Side-chain replacements in an antibody Fv against a bacterial acyl carrier protein

The target was a bacterial acyl carrier protein, with the sequence: MGTEILAIRVKRVISEVLGVPEYEVTDEAIFVEDLGADSLDIVELVMALEEEFDHDVPENSLADLRTVGDVVNYLTSHKDSL

The starting Fv, with its heavy chain (HC) and light chain (LC) each numbered sequentially, was: VH: QVQLQESGPGLVKPSETLSLTCTVSGGSINEFGGLWGWIRQPPGKGLEWIGSIIQAESTYYNPSLKSRVTISVDTSKNQFSLKMNSMTAADTAVYYCAREYIIPSGKSRYRVTIYVDYWGQGTLVTVSS VL: QSALTQPPSVSGAPGQRVAISCTGSSANILSDNGVHWYQQLPRTAPKLLIYGGDKRASGVPDRFSGSQSGTSASLVITGLQPEDEADYFCQSFERRDTRLVFGTGTKVTVL

Modelled complex:
Amino acid sequence: MGTEILAIRVKRVISEVLGVPEYEVTDEAIFVEDLGADSLDIVELVMALEEEFDHDVPENSLADLRTVGDVVNYLTSHKDSL
Amino acid sequence: QVQLQESGPGLVKPSETLSLTCTVSGGSINEFGGLWGWIRQPPGKGLEWIGSIIQAESTYYNPSLKSRVTISVDTSKNQFSLKMNSMTAADTAVYYCAREYIIPSGKSRYRVTIYVDYWGQGTLVTVSS
Amino acid sequence: QSALTQPPSVSGAPGQRVAISCTGSSANILSDNGVHWYQQLPRTAPKLLIYGGDKRASGVPDRFSGSQSGTSASLVITGLQPEDEADYFCQSFERRDTRLVFGTGTKVTVL
Repeated sequence: MGTEILAIRVKRVISEVLGVPEYEVTDEAIFVEDLGADSLDIVELVMALEEEFDHDVPENSLADLRTVGDVVNYLTSHKDSL
Repeated sequence: QVQLQESGPGLVKPSETLSLTCTVSGGSINEFGGLWGWIRQPPGKGLEWIGSIIQAESTYYNPSLKSRVTISVDTSKNQFSLKMNSMTAADTAVYYCAREYIIPSGKSRYRVTIYVDYWGQGTLVTVSS
Repeated sequence: QSALTQPPSVSGAPGQRVAISCTGSSANILSDNGVHWYQQLPRTAPKLLIYGGDKRASGVPDRFSGSQSGTSASLVITGLQPEDEADYFCQSFERRDTRLVFGTGTKVTVL
């Protein structure tokens, strides 16, 4: 799966879970400040990404997922399982 | 096994603030996705969710109580607390602390649900002059 | 705020089947949210019986089962036993308001 296709799929999941338009889901967008996510939204998002990509997210990795770009970079770094 | 124990006063005067603490043992309140809540039951009546806190950060409150409720965490003591302002006779109830758990909500894509997997034994709070 | 609606009471003789309904409104659409069930024995805290619509909690006998369809859910007790005499509550999670919603409660009486 190409990196651009992975990023598009990630942003689509984020748009669906958070209920925001895809055009607002930029790499720089901060989940809390820019997209209005709270801690429950973040848990829901992680569960949705694990389901979409069939990839477990280790507990210690979740604390650092602040922006959309952080999630894209994380999944790109682990794409050998995608 | 996780155990929950409520502590606090059993009697509160009208208009004053209730303050309850839940001590967690057999587990860490800091666990990732940790979801901790308060539920009450007036004598002879049903259960009412008061609010929950996740990751010691985000709080969610019953809209009917939100203006007078605060839930907080003290990680150094492995405890979480409830403060409820402006108590009235209608607030007389058994108060339970709870551990809550998040799972997928069946077959709906990207939907979750929350249930209570552990309850404290409850503490009766009476509001009386 | 609306609770989930349950019958106030149901009864059955030992060995019989009883069913407890739990009905939501369109704002509390049960088919998408999974319904959970709790048993509350006299003078005790509630305990989890069923979660996610149909999954039994650890230690819960096979005679307890859950199902749901549309805006409604059901808890069924087969082979009713005297120790099943208790209050039963359903509960859902309403994502729009981010809240737990409990049912009105049902007292099961064993005749």

All structures and binding effects described here were predicted by computation rather than measured.

(1) With LC Arg95Asn, interaction with the target was predicted to be strongly disfavoured. In the starting design, which served as the template, this CDR-L3 arginine formed salt bridges with target Asp41 and Glu44 and packed against Leu40 and Glu44. The mutant could not be placed reliably on the target. Asparagine is short and neutral, so it probably lacked both the reach and the charge to engage this acidic patch.

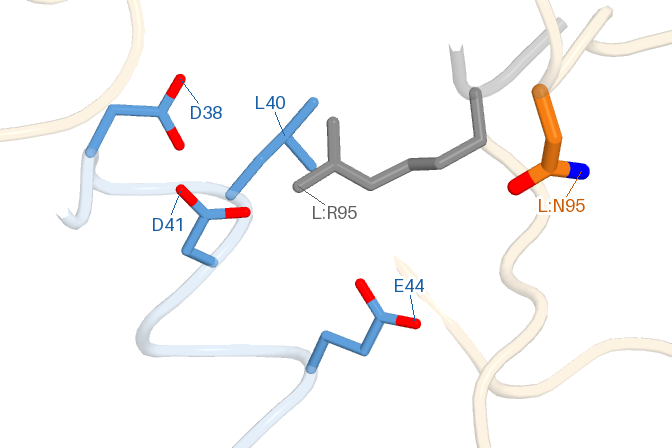
LC Arg95Asn near target Asp38, Leu40, Asp41 and Glu44, with the old side chain in gray, the new one in orange and target residues in blue. These views use one predicted model apiece and draw its polar contacts as dashes; the text goes by what most predictions agree on, which may be fewer bonds.

(2) As a result of HC Ile54Phe, HC Tyr110Trp and LC Phe93Val, predicted affinity decreased. In the template, HC Ile54 of CDR-H2 rested on target Ser39 and Leu40, and LC Phe93 of CDR-L3 grazed Leu40. HC Tyr110 of CDR-H3 lay against target Val13, Glu16, Val17 and Ala48 and hydrogen-bonded to Glu52. No dependable pose emerged for the mutant. The larger rings may have crowded the interface, or the valine may have left a gap, but their effects could not be separated.

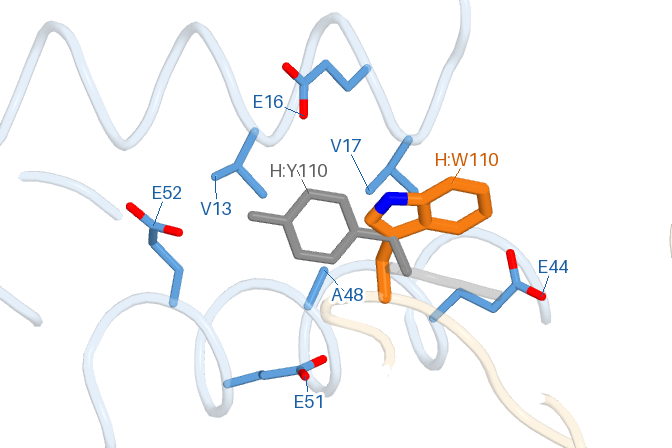
HC Tyr110Trp with target Val13, Glu16, Val17, Glu44, Ala48, Glu51 and Glu52.

(3) The binding prediction for HC Glu57Tyr was essentially no change, and the template was kept. The CDR-H2 glutamate had hydrogen-bonded to target Ser39, which tyrosine only brushed. Elsewhere, HC Arg109 gained a salt bridge with target Glu51, and HC Val112 a backbone hydrogen bond to Glu44. Meanwhile HC Ile102 lost target Met47, and HC Tyr110 lost Val13 and its bond to Glu52. These shifts may have offset one another.

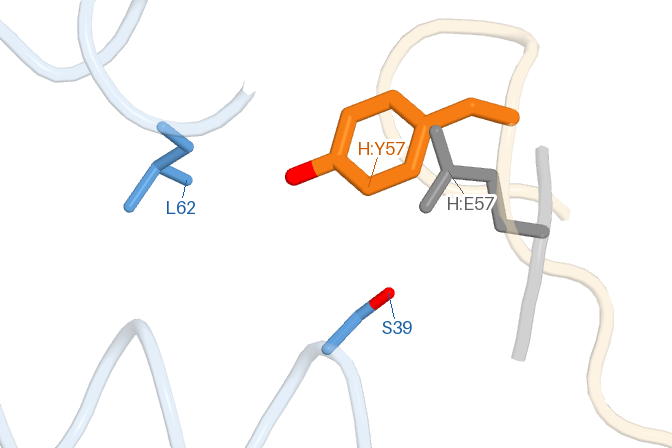
HC Glu57Tyr with target Ser39 and Leu62.

(4) When introduced into the template, LC Thr98Leu was predicted to impair binding. The CDR-L3 threonine made only marginal contact with target Leu40, and the mutant's position on the target was uncertain. Leucine might seem a natural partner for another leucine, but its extra bulk or missing hydroxyl may have disturbed the loop that carried LC Arg95.

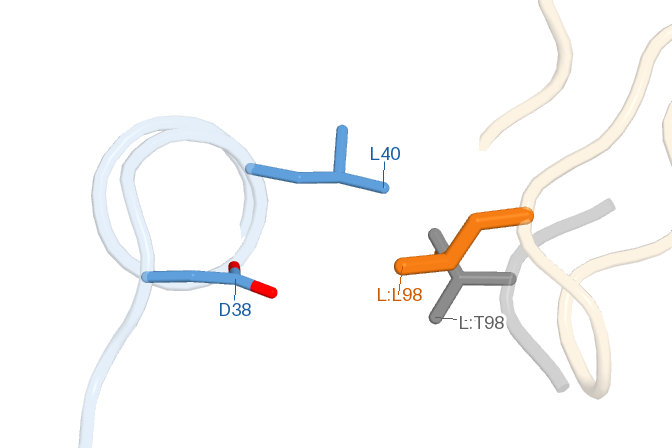
LC Thr98Leu with target Asp38 and Leu40.

(5) Under LC Arg95Lys, the modelled interaction was disfavoured, though less severely than with asparagine. No reliable pose showed whether the salt bridges to target Asp41 and Glu44 survived. Lysine retained the positive charge, which may explain the smaller loss, but lacked the broad guanidinium group that suits arginine to spanning neighbouring carboxylates.

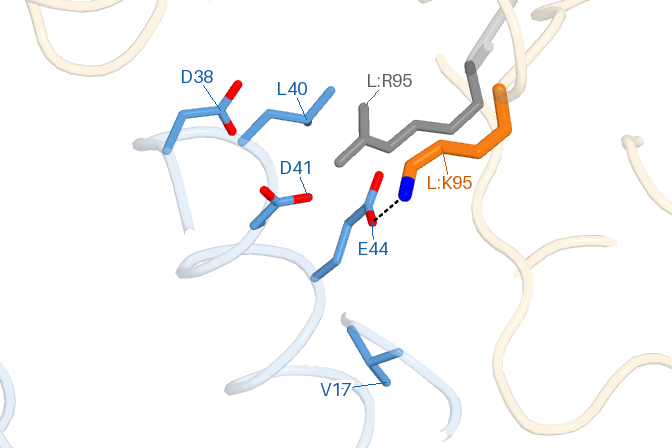
LC Arg95Lys with target Val17, Asp38, Leu40, Asp41 and Glu44.

(6) With HC Glu31Lys, HC Tyr110Arg and LC Arg95Lys together, predicted affinity held about level, and the template stayed. Here LC Lys95 kept the salt bridges to target Asp41 and Glu44, although it no longer packed on Leu40. HC Arg110 exchanged the tyrosine's packing for salt bridges with target Glu16 and Glu52, and HC Arg109 paired with Glu51. In CDR-H1, HC Lys31 just reached target Glu59, whereas the glutamate had had no stable partner. Since LC Arg95Lys alone was unfavourable, the HC replacements apparently compensated together, plausibly by adding positive charge opposite an acidic surface.

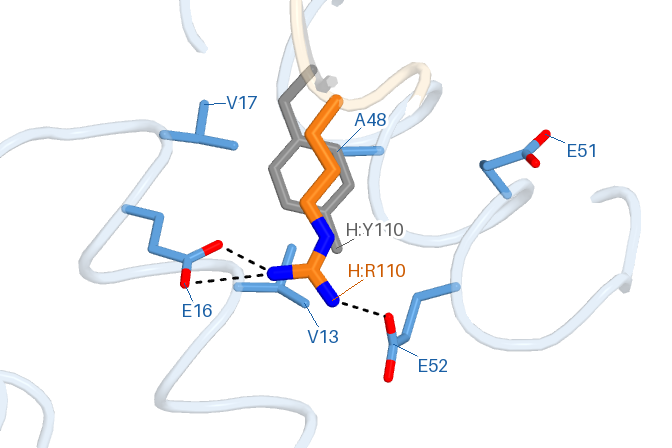
HC Tyr110Arg with target Val13, Glu16, Val17, Ala48, Glu51 and Glu52.

(7) For HC Ile114Tyr, the computed effect on binding was negligible, and the replacement was not kept. The CDR-H3 isoleucine had lightly touched target Leu40, while tyrosine made no lasting contact. HC Ile102 gained packing on Leu40 and LC Arg95 a salt bridge with target Asp38, but HC Ile54, Glu57 and Ser58 each lost a contact with target Ser39. The interface seemed to rearrange without net benefit.

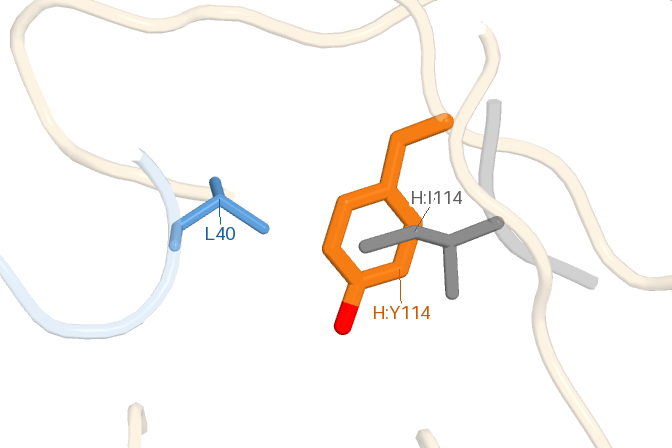
HC Ile114Tyr beside target Leu40.

(8) Placed in the template, HC Tyr60Asn weakened predicted binding. This CDR-H2 tyrosine hydrogen-bonded to target Asp38 and packed against both Asp38 and Leu40. The mutant gave no trustworthy pose. Asparagine can also donate a hydrogen bond, but it was probably too short to do so here and offered no ring to cover the leucine.

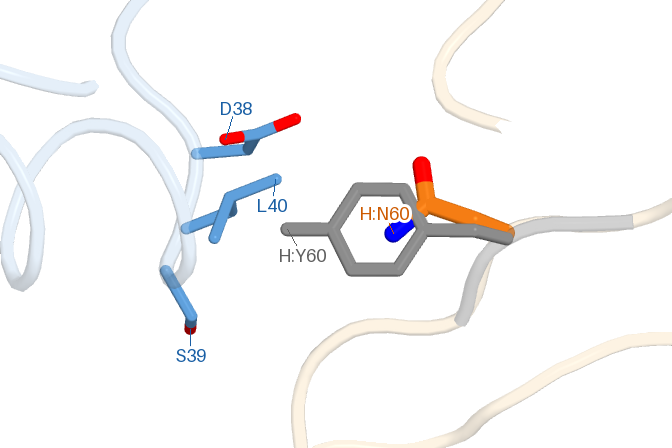
HC Tyr60Asn, with the mutant laid onto the template's pose, near target Asp38, Ser39 and Leu40.

(9) Under LC Asn33Lys, interaction with the target was predicted to be largely unaffected, so the template remained. Neither residue at this CDR-L1 position contacted the target consistently, and the only addition was packing of HC Arg109 on target Glu51. A positive charge without a nearby partner appeared to offer little, even against an acidic protein.

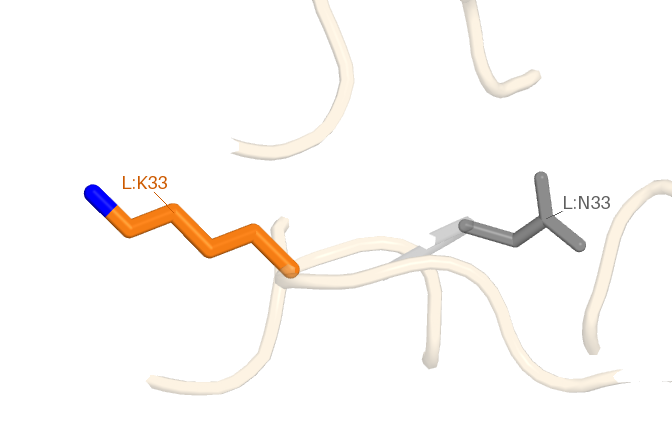
LC Asn33Lys, with the template laid onto the new pose and no target residue close enough to be drawn.

(10) Following LC Phe93Leu, computed affinity fell. The phenylalanine had only skimmed target Leu40, and the mutant's binding mode was unresolved. So slight a contact hardly explained the loss, and the ring may instead have supported CDR-L3 or its packing against the HC. Valine at this position had also been part of an unfavourable combination in mutant 2.

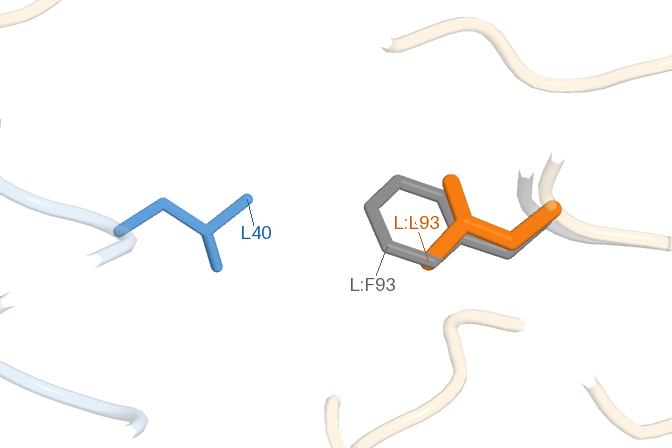
LC Phe93Leu, with the mutant laid onto the template's pose, beside target Leu40.

(11) The prediction for HC Tyr110Asn was little change in binding, and the template was retained. Asparagine preserved neither the tyrosine's packing on target Val13, Glu16, Val17 and Ala48 nor its hydrogen bond to Glu52. The contacts did not explain this tolerance. Together with mutant 6, the result suggested that the ring was dispensable despite its broad footprint.

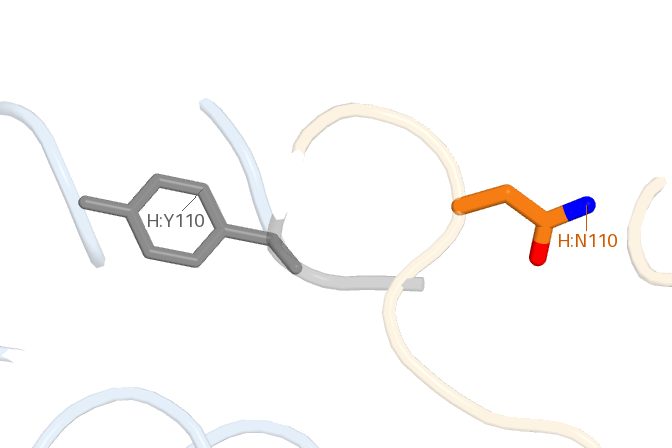
HC Tyr110Asn, with the template laid onto the new pose and no target residue close enough to be drawn.

(12) When introduced into the Fv, HC Asn30Thr improved predicted binding, and this mutant became the template. Neither side chain at this CDR-H1 position made steady contact with the target, but HC Ile114 now packed against target Leu40. The benefit was presumably indirect, perhaps because the β-branched threonine altered how the loops settled.

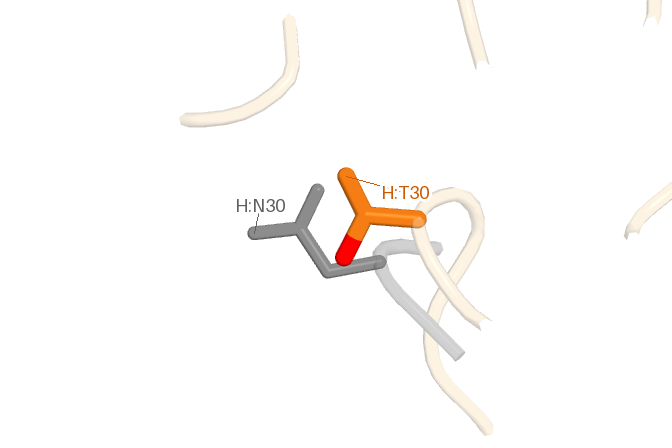
HC Asn30Thr, with no target residue close enough to be drawn.

(13) With HC Glu100Leu, HC Ile102Val and LC Leu100Val, the modelled interaction was favoured, and all three entered the template. In CDR-H3, HC Ile102 had packed on target Val43 and Met47, whereas the shorter valine retained only Val43. Position 100 of the HC (CDR-H3) and of the LC (CDR-L3) had no stable target contact before or after. The contacts therefore did not account for the gain. Removing a negative charge or refitting the loop bases could have helped, but no replacement was tested alone.

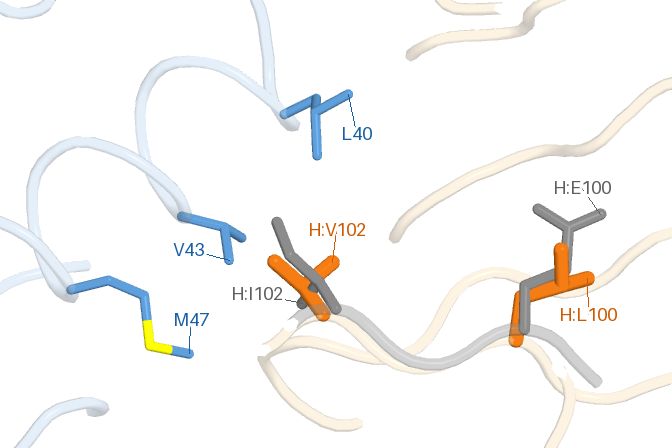
HC Ile102Val and HC Glu100Leu with target Leu40, Val43 and Met47.

(14) As a result of HC Gly34Val, predicted affinity increased greatly, and the mutant was adopted as the template. This CDR-H1 position had no persistent target contact with either residue, yet HC Val102 gained packing on target Leu40. Valine restricts the backbone far more than glycine and adds nonpolar bulk, so it may have steadied CDR-H1 and the adjacent CDR-H3 in a shape suited to the target.

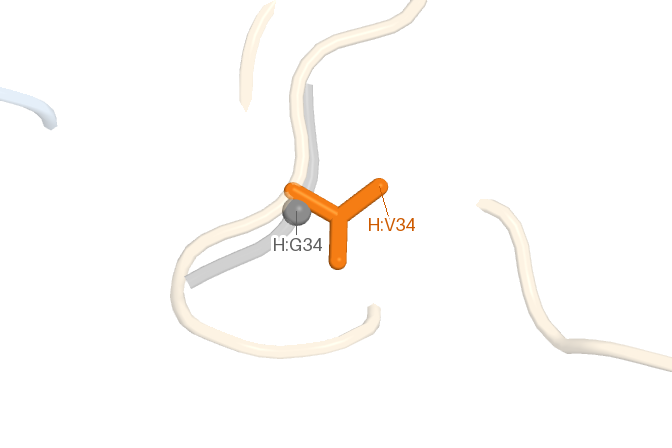
HC Gly34Val, with no target residue close enough to be drawn.

(15) The computed outcome for HC Gln55Ser, HC Tyr60Asn and HC Arg111Asn was a large loss of binding. In the current template, HC Gln55 of CDR-H2 grazed target Val43, while HC Tyr60 packed on Asp38 and Leu40 and hydrogen-bonded to Asp38 and the Leu40 backbone. HC Arg111 of CDR-H3 formed a salt bridge with target Glu44 and hydrogen bonds to the backbone of Glu16 and Val17. The mutant could not be positioned with confidence. HC Tyr60Asn had been unfavourable alone in the earlier template, and removing the arginine plausibly added to the cost.

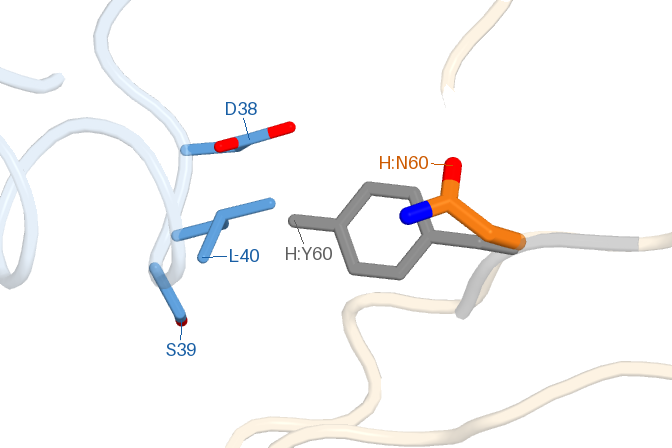
HC Tyr60Asn, with the mutant laid onto the template's pose, near target Asp38, Ser39 and Leu40.

(16) Introduced together, HC Phe32Tyr, HC Ser58Glu and HC Arg111Glu severely impaired predicted binding. In CDR-H1, HC Tyr32 kept the phenylalanine's packing on target Val43, Val46 and Glu59 but exchanged Leu62 for Ala63. In CDR-H2, HC Glu58 preserved the serine's hydrogen bonds to target Ser39 but brought a negative charge close to Asp38. HC Glu111 lost the arginine's bonds to target Glu16, Val17 and Glu44. Contacts of HC Ile54 with target Leu40, HC Glu57 with Ser39 and the HC Tyr110 backbone with Glu51 also disappeared, although LC Phe93 gained packing on Leu40. Charge mismatch was a likely cause, but no replacement could be singled out.

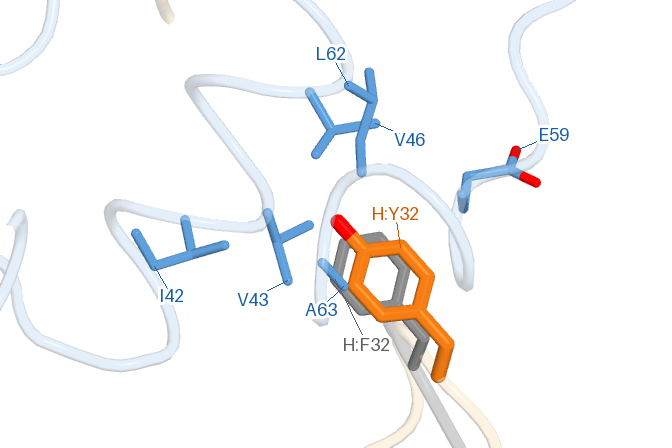
HC Phe32Tyr with target Ile42, Val43, Val46, Glu59, Leu62 and Ala63.

(17) Under HC Gly33Ser, HC Ser58Tyr and HC Pro104Glu, interaction with the target was predicted to be much weaker. HC Ser33 of CDR-H1 brushed target Val43, as glycine had, and also Glu59. HC Tyr58 packed on target Ser39 but lost the serine's hydrogen bonds to it and its packing on Asp38. In CDR-H3, HC Glu104 replaced a proline that had skimmed target Met47 and set a like charge beside Glu51. HC Phe32 gained target Ala63 and LC Arg95 paired with Asp38, but HC Ile54, Glu57 and Val102 lost Leu40, Ser39 and Met47, respectively. Repulsion and lost hydrogen bonds may both have contributed.

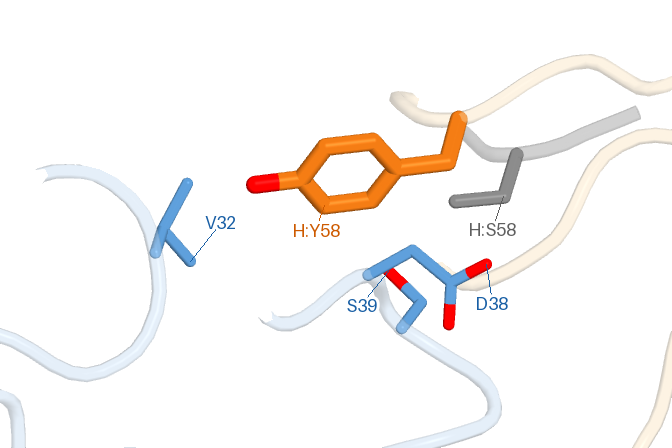
HC Ser58Tyr with target Val32, Asp38 and Ser39.

The best design was mutant 14, which carried HC Asn30Thr, Gly34Val, Glu100Leu and Ile102Val together with LC Leu100Val. It had a confidently modelled interface and was predicted to bind far better than the starting Fv. Its sequence was: VH: QVQLQESGPGLVKPSETLSLTCTVSGGSITEFGVLWGWIRQPPGKGLEWIGSIIQAESTYYNPSLKSRVTISVDTSKNQFSLKMNSMTAADTAVYYCARLYVIPSGKSRYRVTIYVDYWGQGTLVTVSS VL: QSALTQPPSVSGAPGQRVAISCTGSSANILSDNGVHWYQQLPRTAPKLLIYGGDKRASGVPDRFSGSQSGTSASLVITGLQPEDEADYFCQSFERRDTRVVFGTGTKVTVL

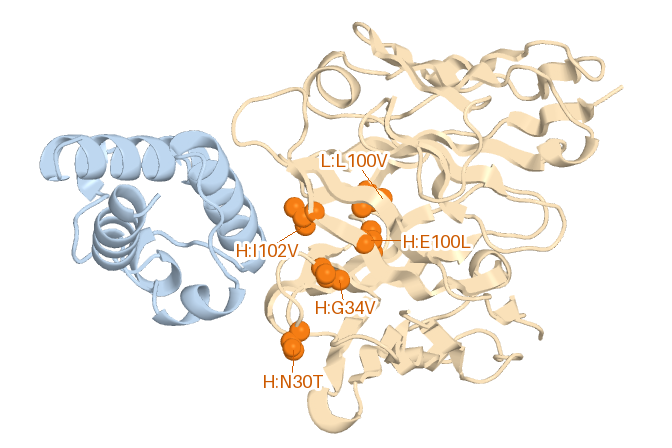
The whole final complex, with the target in pale blue, the binder in pale orange and the side chains that differ from the start as orange spheres.

Overall, the predictions favoured nonpolar cover for target Leu40, Val43 and Met47, ringed by partners for the nearby acidic residues. The clearest preferences were for arginine at LC 95, facing target Asp41 and Glu44, and tyrosine at HC 60, spanning Asp38 and Leu40. In the best model, HC Ile54, Val102 and Ile114 also enclosed target Leu40, and HC Phe32 lay on Val43, Val46 and Leu62. A small hydroxyl side chain at HC 58 bonded to target Ser39 and an arginine at HC 111 engaged Glu44, although HC 32, 58 and 111 were varied only in combinations. HC 57 and 110 tolerated change.

The predictions also favoured tuning behind the contact surface, above all with valine at HC 34 and also with threonine at HC 30. They argued against shortening LC Arg95 or HC Tyr60, removing the ring of LC Phe93 or placing leucine at LC 98. Less certainly, they disfavoured acidic side chains facing target Asp38, Glu44 or Glu51.